# Mutating a nanobody at the helical face of a viral helix-turn-helix protein

The surface this nanobody covers is a largely helical face of a helix-turn-helix DNA binding domain protein from an unclassified Caudoviricetes virus. It consists of a long, arginine-rich helix near the C-terminus and an adjoining patch of aliphatic and aromatic side chains.

Target sequence, possibly one domain of the protein: MSTAPELSYDEIAALVGVSADTIRTYQKRAVANRRAGAPRPTDLPEPRRRVGQSPLWDGDEISEWIKARENRALAAREASA

Starting nanobody: QVQLVESGGGLVQAGGSLRLSCAASGFTGGFSWTHWYRQAPGKEREWVAAISGILGRTHYADSVKGRFTISRDNAKNTVYLQMNSLKPEDTAVYYCNVLIYDLDDDYYDYWGQGTQVTVSA

Co-folded model of the target and the binder:
């Protein structure tokens, strides 16, 4: 069980330096990929829970997601060289 | 559109220090890595160090570990390369490179013009 803080859309967006709408787009894609049976390591993880209609994510899972996205960017650099 | 401006190069005696800066403009955030490369006359370009844009994870070439430190200041959109204990072998043009990875798994590769570092014996 993670003891990390829970994060909202706005908190994830601030952490990554993008808009909350961008994070919503990441979630839509992650949901679609899971429904298609093709989840990716770069997909936003499932929210841990909701408060009303507002999803909250586990902070450790978001950190792992950021790392996966950073790793993808590093790998793309090597492919383009 | 991202533009990169390197600064901080110059002439320094062996054992000295320099700090290079790579200031980015037009940067919109997201997932990125900033790299420093260097190229000495007659040699192939060589990777030196890297830092990730969000988590600040750092990597170094073996030839510079313990002597060079890469860091960033997000408020200024600037990445630094602190170079200590400089050797004549560190003489090169140093290039800043930013790779940005977007929503659609596309990447964008930006390079600065380079800054000359010369280390005299």
């Amino acid at each position: 069980m993670s003891t990390a803080p829970e994060l909202s859309y706005d908190e994830i967006a601030a952490l990554v330096g993008v808009s909350a709408d961008t994070i919503r787009t990441y979630q839509k894609r992650a949901v679609a990929n899971r429904r298609a049976g093709a989840p990716r390591p770069t997909d936003l993880p499932e929210p841990r829970r909701r408060v009303g209609q507002s999803p909250l994510w586990d902070g450790d899972e978001i950190s792992e997601w950021i790392k996966a996205r950073e790793n993808r960017a590093l790998a793309a650099r090597e492919a383009s060289a | 559109q991202v533009q990169l401006v390197e600064s901080g190069g110059g002439l320094v005696q062996a054992g000295g220090s320099l700090r290079l800066s790579c200031a980015a403009s037009g940067f919109t955030g997201g997932f990125s890595w900033t790299h420093w490369y260097r190229q000495a006359p007659g040699k192939e370009r060589e990777w030196v160090a890297a830092i990730s844009g969000i988590l600040g994870r750092t990597h170094y070439a073996d030839s510079v570990k313990g002597r060079f430190t890469i860091s960033r200041d997000n408020a200024k959109n600037t990445v630094y390369l602190q170079m200590n204990s400089l050797k004549p072998e560190d003489t090169a043009v140093y290039y800043c490179n930013v790779l940005i990875y977007d929503l659609d798994d596309d990447y964008y590769d930006y390079w600065g013009q380079g800054t000359q570092v010369t280390v005299s014996a």

All structures and effects on binding are computed, not measured, and may be mistaken. Numbering is sequential along each chain, with no antibody scheme. Mutations are always in the nanobody. Each round modifies and is compared with the reference, the leading design at that point, initially the starting nanobody.

## Round 1: D102L

Asp102 in CDR3 only grazes the target's Arg69. With leucine in its place, the design ranks far lower and cannot be placed reliably on the target. So slight an original contact does not explain the result.

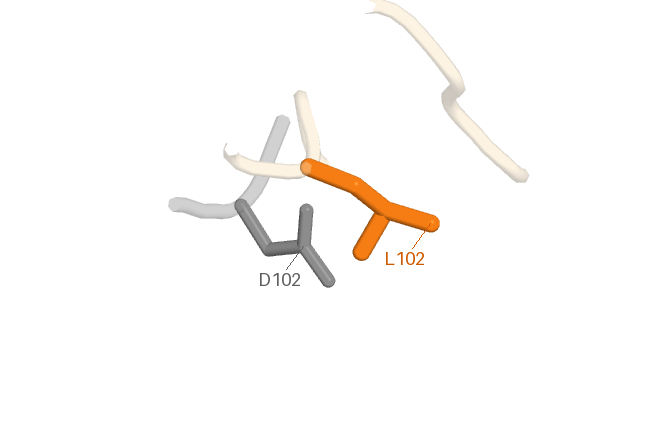
D102L overlaid on the reference pose, with no target residue near enough to draw; close-ups show old side chains in gray, new ones in orange and target residues in blue. The close-ups each come from a single predicted structure, whose polar contacts are dashed; the text goes by what most predictions agree on, which may be fewer bonds.

## Round 2: W33N

Trp33 in CDR1 lies against the target's Glu70, Ala73 and Leu74 and hydrogen-bonds to the Glu70 backbone. Asparagine here is predicted to be strongly deleterious, and the binding mode becomes uncertain. A small amide probably cannot replace an indole that both covers the helix and donates a hydrogen bond.

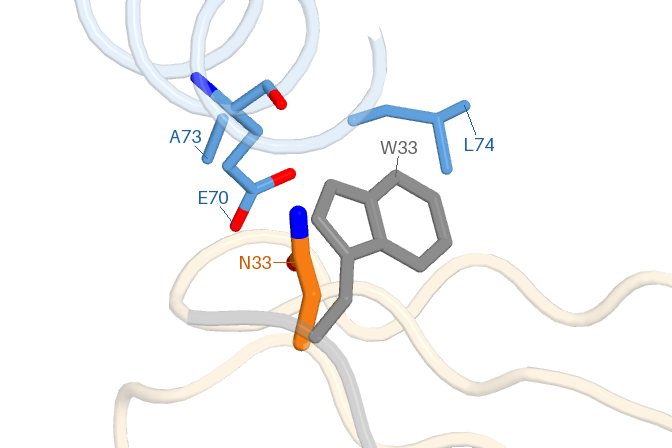
W33N overlaid on the reference pose, with target Glu70, Ala73 and Leu74.

## Round 3: F31L/G53W

Phe31 in CDR1 sits among the target's Val16, Tyr26, Trp65, Ile66 and Arg69, while Gly53 in CDR2 just brushes Glu70. Predicted affinity decreases sharply, and no dependable pose emerges. Leucine may underfill the aromatic pocket, or tryptophan may crowd CDR2; the two effects cannot be separated.

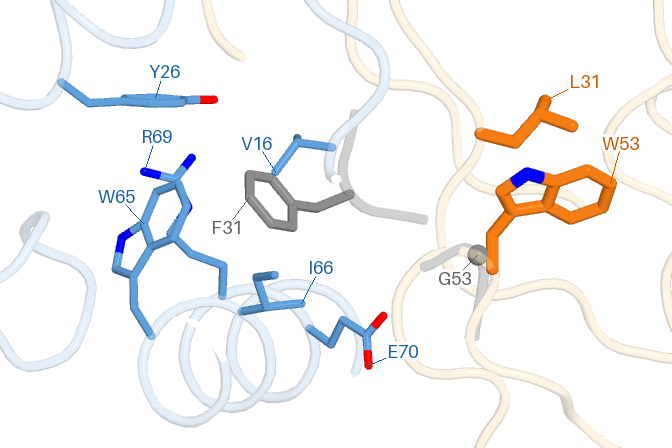
F31L/G53W overlaid on the reference pose, with target Val16, Tyr26, Trp65, Ile66, Arg69 and Glu70.

## Round 4: W33F/L99D

Trp33 covers the middle of the long helix, and Leu99 in CDR3 rests against the target's Arg77. The pair comes out far behind in the prediction, without a trustworthy pose. Phenylalanine lacks the indole's hydrogen-bond donor and aspartate removes nonpolar surface, so either could be responsible.

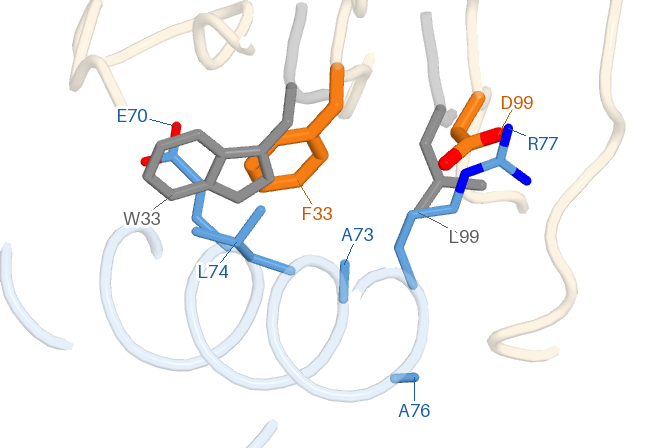
W33F/L99D with target Glu70, Ala73, Leu74, Ala76 and Arg77.

## Round 5: L99V/Y107N

Both sites are in CDR3, Leu99 touching the target's Arg77 and Tyr107 its Ser80. The modelled interface deteriorates.

Val99 still reaches Arg77, but Asn107 finds no lasting partner. Nearby, the nanobody's Tyr101 gains a hydrogen bond to the Ala73 backbone and loses its packing against Arg72, while its His59 meets Leu74. Two smaller side chains probably cover the end of the helix less well.

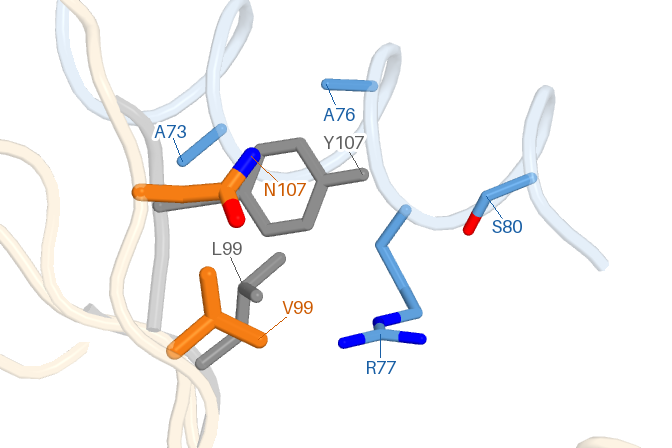
L99V/Y107N with target Ala73, Ala76, Arg77 and Ser80.

## Round 6: D105H

Asp105 in CDR3 forms a salt bridge with the target's Arg72. The histidine variant ranks lower. His105 merely skims the target's Arg29, and the neighbouring Asp104 loses its own salt bridge to that arginine. Removing negative charge from a loop facing so many arginines is the likely cost.

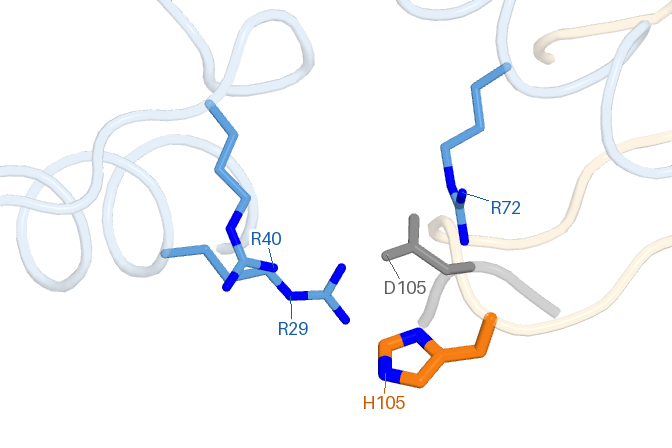
D105H with target Arg29, Arg40 and Arg72.

## Round 7: L55V

Leu55 in CDR2 contacts the target's Ile66, Lys67 and Glu70, and its backbone hydrogen-bonds to Glu70. Predicted affinity decreases with valine, and the pose is no longer well defined. The shorter, β-branched side chain may fall short of the helix or disturb the turn that presents this backbone.

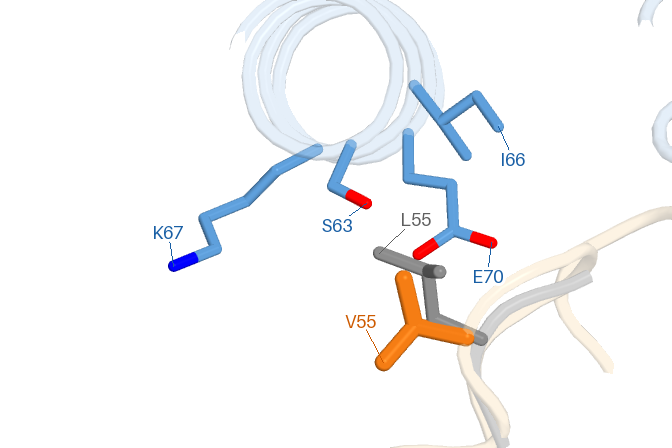
L55V overlaid on the reference pose, with target Ser63, Ile66, Lys67 and Glu70.

## Round 8: Y101D

Tyr101 in CDR3 hydrogen-bonds to the target's Arg72 and lies along Arg72, Ala73 and Ala76. With aspartate, the modelled interface improves greatly, and this design becomes the reference.

Asp101 forms salt bridges with Arg69 and Arg72 while staying in contact with Ala73. These arginines are about one helical turn apart, so a carboxylate between them can engage both. That pairing apparently outweighs the loss of the ring and of a hydrogen bond from the nanobody's Leu103 backbone to Arg29.

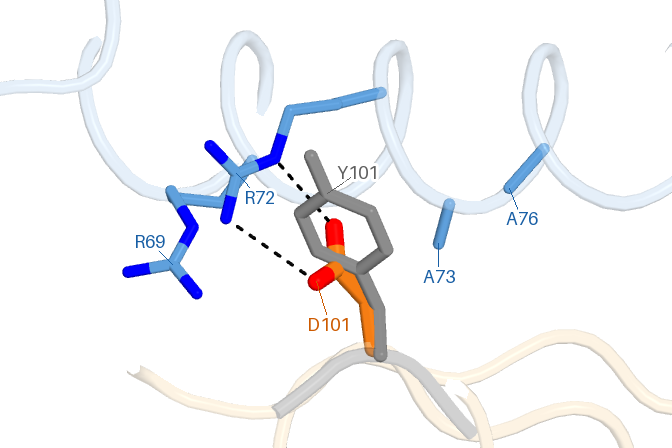
Y101D with target Arg69, Arg72, Ala73 and Ala76.

## Round 9: S52N/L55V

Ser52 hydrogen-bonds to the target's Glu70, which Leu55 also holds while touching Ile66 and Lys67. The combination is predicted to be strongly deleterious and yields no reliable complex. L55V was already unfavourable alone in the prediction. Asparagine may further disturb the close fit around Glu70, though its share is unknown.

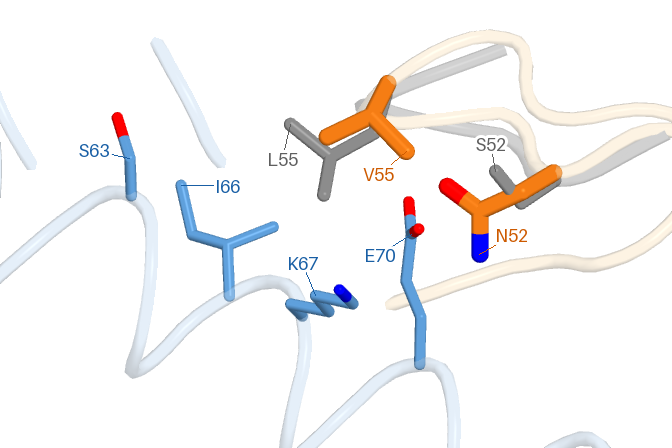
S52N/L55V overlaid on the reference pose, with target Ser63, Ile66, Lys67 and Glu70.

## Round 10: L103I

Leu103 in CDR3 leans on the target's Tyr26 and Arg29. Isoleucine is predicted to be neutral, so the reference keeps leucine. Ile103 retains Tyr26 and trades Arg29 for Thr25, suggesting that this edge of the site accepts either branching pattern.

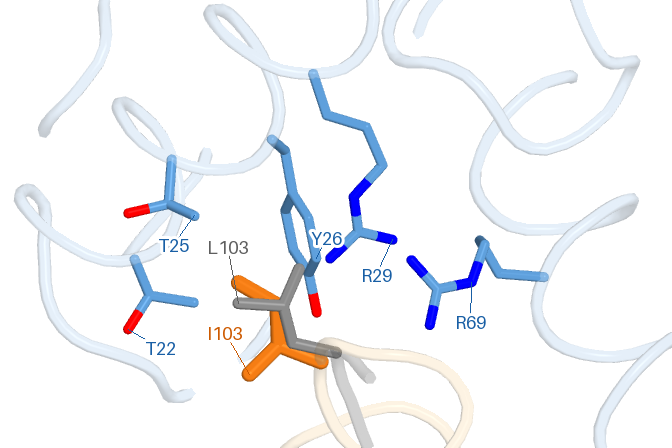
L103I with target Thr22, Thr25, Tyr26, Arg29 and Arg69.

## Round 11: R57N/L99I

Arg57 in CDR2 lies along the target's Lys67, forms a salt bridge with Glu70 and hydrogen-bonds to Asn71. Leu99 now touches both Ala76 and Arg77. The variant ranks much lower.

Ile99 preserves leucine's contacts, whereas Asn57 makes none that persist. Elsewhere, the nanobody's Phe31 leaves Tyr26, Asp101 leaves Ala73 and Asp109 loses its salt bridge to Arg77. New polar contacts, including one from Asp105 to the target's Arg40, do not compensate. Losing arginine's reach and charge is the likelier cause, although it is not tested alone.

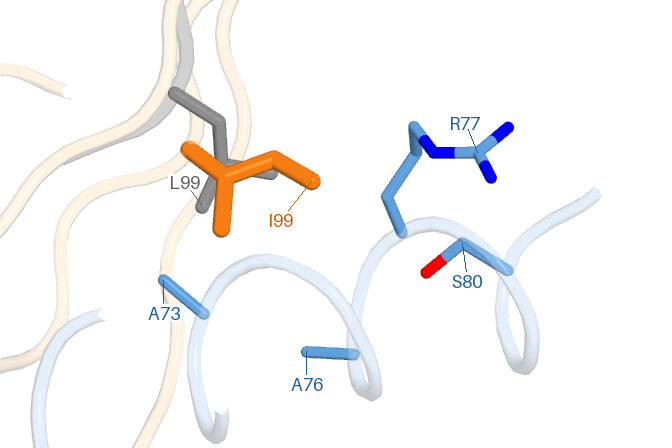
L99I with target Ala73, Ala76, Arg77 and Ser80.

## Round 12: W33L

In the current reference, Trp33 covers the target's Ala73 and Leu74 and hydrogen-bonds to the Glu70 backbone. Leucine brings a large decrease in predicted affinity.

Leu33 keeps both nonpolar contacts but cannot make the hydrogen bond. The nanobody's Asp101 also loses Arg72 and Ala73, while His59 and Tyr107 pick up contacts with Leu74 and Ala73, respectively. Together with the asparagine result, this suggests that the site needs tryptophan's combination of a broad ring and a donor.

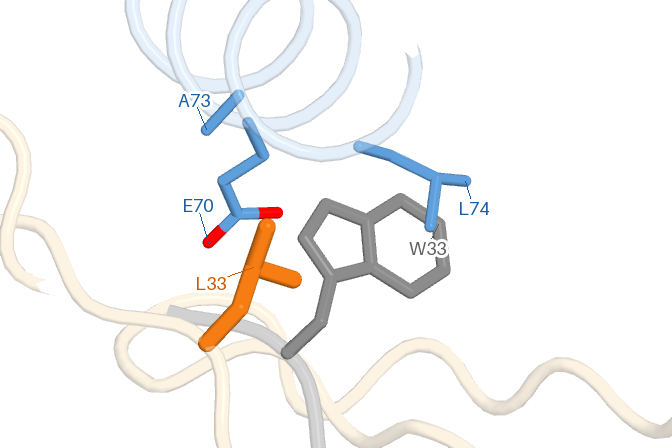
W33L with target Glu70, Ala73 and Leu74.

## Round 13: I54N/D109Q

Ile54 in CDR2 contacts the target's Val16 and Ile66, with a backbone hydrogen bond to Glu70. Asp109 in CDR3 pairs with Arg77. The double mutant comes out behind in the prediction.

Asn54 keeps Ile66 and Glu70 and hydrogen-bonds to the Val16 backbone, but the nanobody's Gly30 loses its own bond there. Gln109 has no stable partner. Leu103 and Asp105 gain hydrogen bonds to the target's Arg29 and Thr42, respectively. Both the missing salt bridge and a polar group on a hydrophobic patch could contribute to the decline.

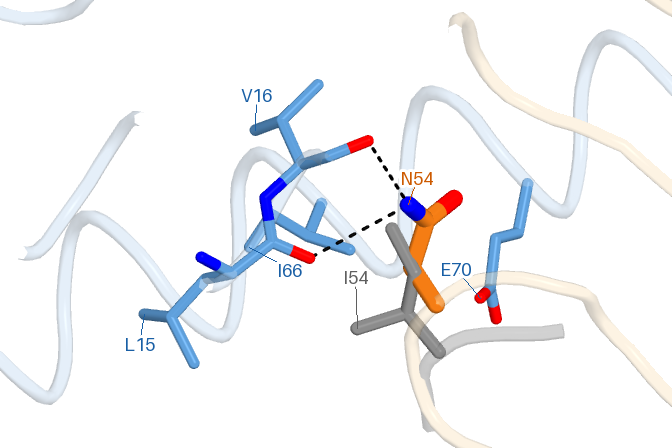
I54N with target Leu15, Val16, Ile66 and Glu70.

## Round 14: F31Y/R57L

Phe31 occupies the target pocket lined by Tyr26 and Trp65, and Arg57 engages Lys67, Glu70 and Asn71. This design ranks far lower, with its placement unresolved. Tyrosine may bury a hydroxyl without a partner, and leucine cannot form arginine's polar bonds. Either change could account for the result.

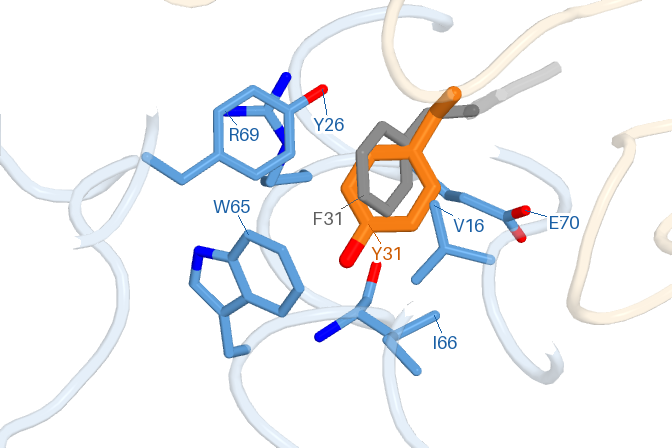
F31Y with target Val16, Tyr26, Trp65, Ile66, Arg69 and Glu70.

## Round 15: G53R/L99Y

Gly53 makes only glancing contact with the target's Glu70, and Leu99 rests against Ala76 and Arg77. Predicted affinity increases, and both mutations enter the reference.

Arg53 hydrogen-bonds to the backbone of the target's Val16, showing that a long, flexible side chain can be accommodated here. Tyr99 touches the same residues as leucine, but its ring may cover them more fully. Neither mutation can be credited individually.

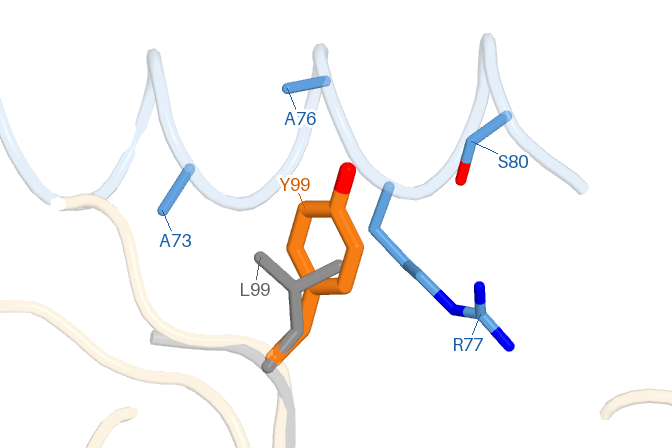
L99Y with target Ala73, Ala76, Arg77 and Ser80.

## Round 16: F27L/F31R

In CDR1, Phe27 only skirts the target's Gly17, while Phe31 sits among Val16, Tyr26, Trp65, Ile66 and Arg69. The pair is predicted to be highly deleterious, and the pose cannot be trusted. Arg31 is the more plausible cause, since it would put a positive charge in a mostly hydrophobic pocket beside Arg69. A contribution from Leu27 is not excluded.

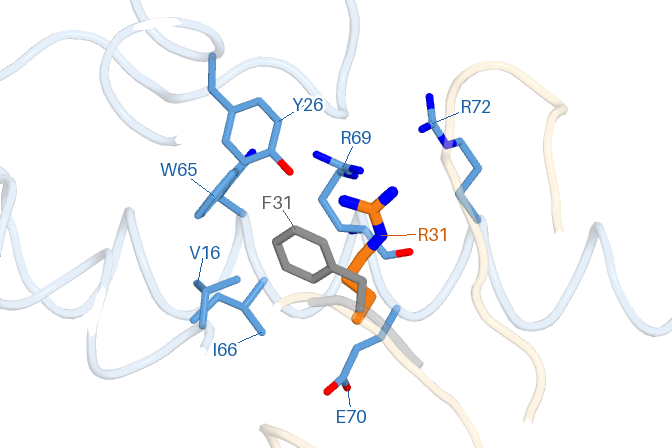
F31R overlaid on the reference pose, with target Val16, Tyr26, Trp65, Ile66, Arg69, Glu70 and Arg72.

## Round 17: F27S/D102L

Phe27 and Asp102 have only marginal contacts, with the target's Gly17 and Arg69, respectively. The variant comes out ahead in the prediction and becomes the reference.

Ser27 remains marginal, while the Leu102 backbone hydrogen-bonds to the target's Tyr26 and Arg69. Because these are main-chain bonds, leucine may act through loop shape. D102L alone ranked far lower in round 1, so its effect seems to depend on context. Perhaps Asp101 now supplies the local negative charge, but the other carried mutations or F27S itself could also matter.

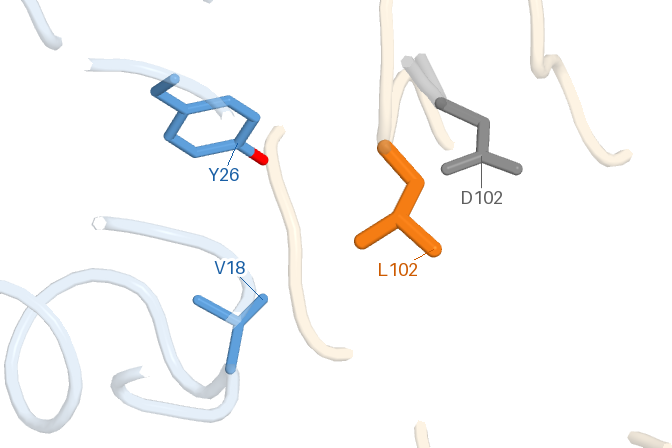
D102L with target Val18 and Tyr26.

## What the target favors

The best design overall carries F27S/G53R/L99Y/Y101D/D102L. It ranks far above the starting nanobody, and its interface is predicted with confidence.

Final nanobody: QVQLVESGGGLVQAGGSLRLSCAASGSTGGFSWTHWYRQAPGKEREWVAAISRILGRTHYADSVKGRFTISRDNAKNTVYLQMNSLKPEDTAVYYCNVYIDLLDDDYYDYWGQGTQVTVSA

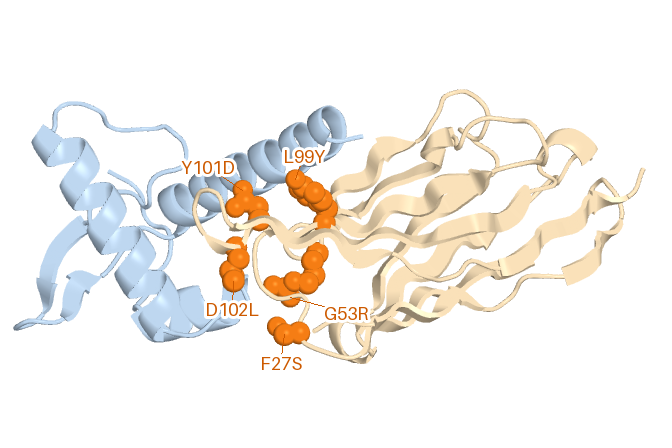
The final complex, with the target in pale blue, the nanobody in pale orange and side chains that differ from the start as orange spheres.

The predictions favor two aromatic anchors in CDR1: Phe31 in the pocket around the target's Tyr26 and Trp65, and Trp33 across Ala73 and Leu74, bonded to the Glu70 backbone. Every variant replacing either ranks far lower, although Phe31 is only ever changed alongside another residue.

In CDR2, they favor surrounding the target's Glu70 with donors: Ser52, Arg57 and the backbones of Ile54 and Leu55, whose hydrophobic side chains cover Ile66. In CDR3, they favor carboxylates facing the target's arginines, above all Asp101 between Arg69 and Arg72. In the final model, Asp104 also pairs with Arg40 and Arg72, and Asp109 with Arg77. Tyrosine is accommodated at 99, arginine at 53, and either leucine or isoleucine at 103.

The predictions argue against shrinking the aromatic anchors, shortening Leu55 or Arg57, and removing acids that form salt bridges. They also caution against judging a mutation such as D102L apart from the design that carries it.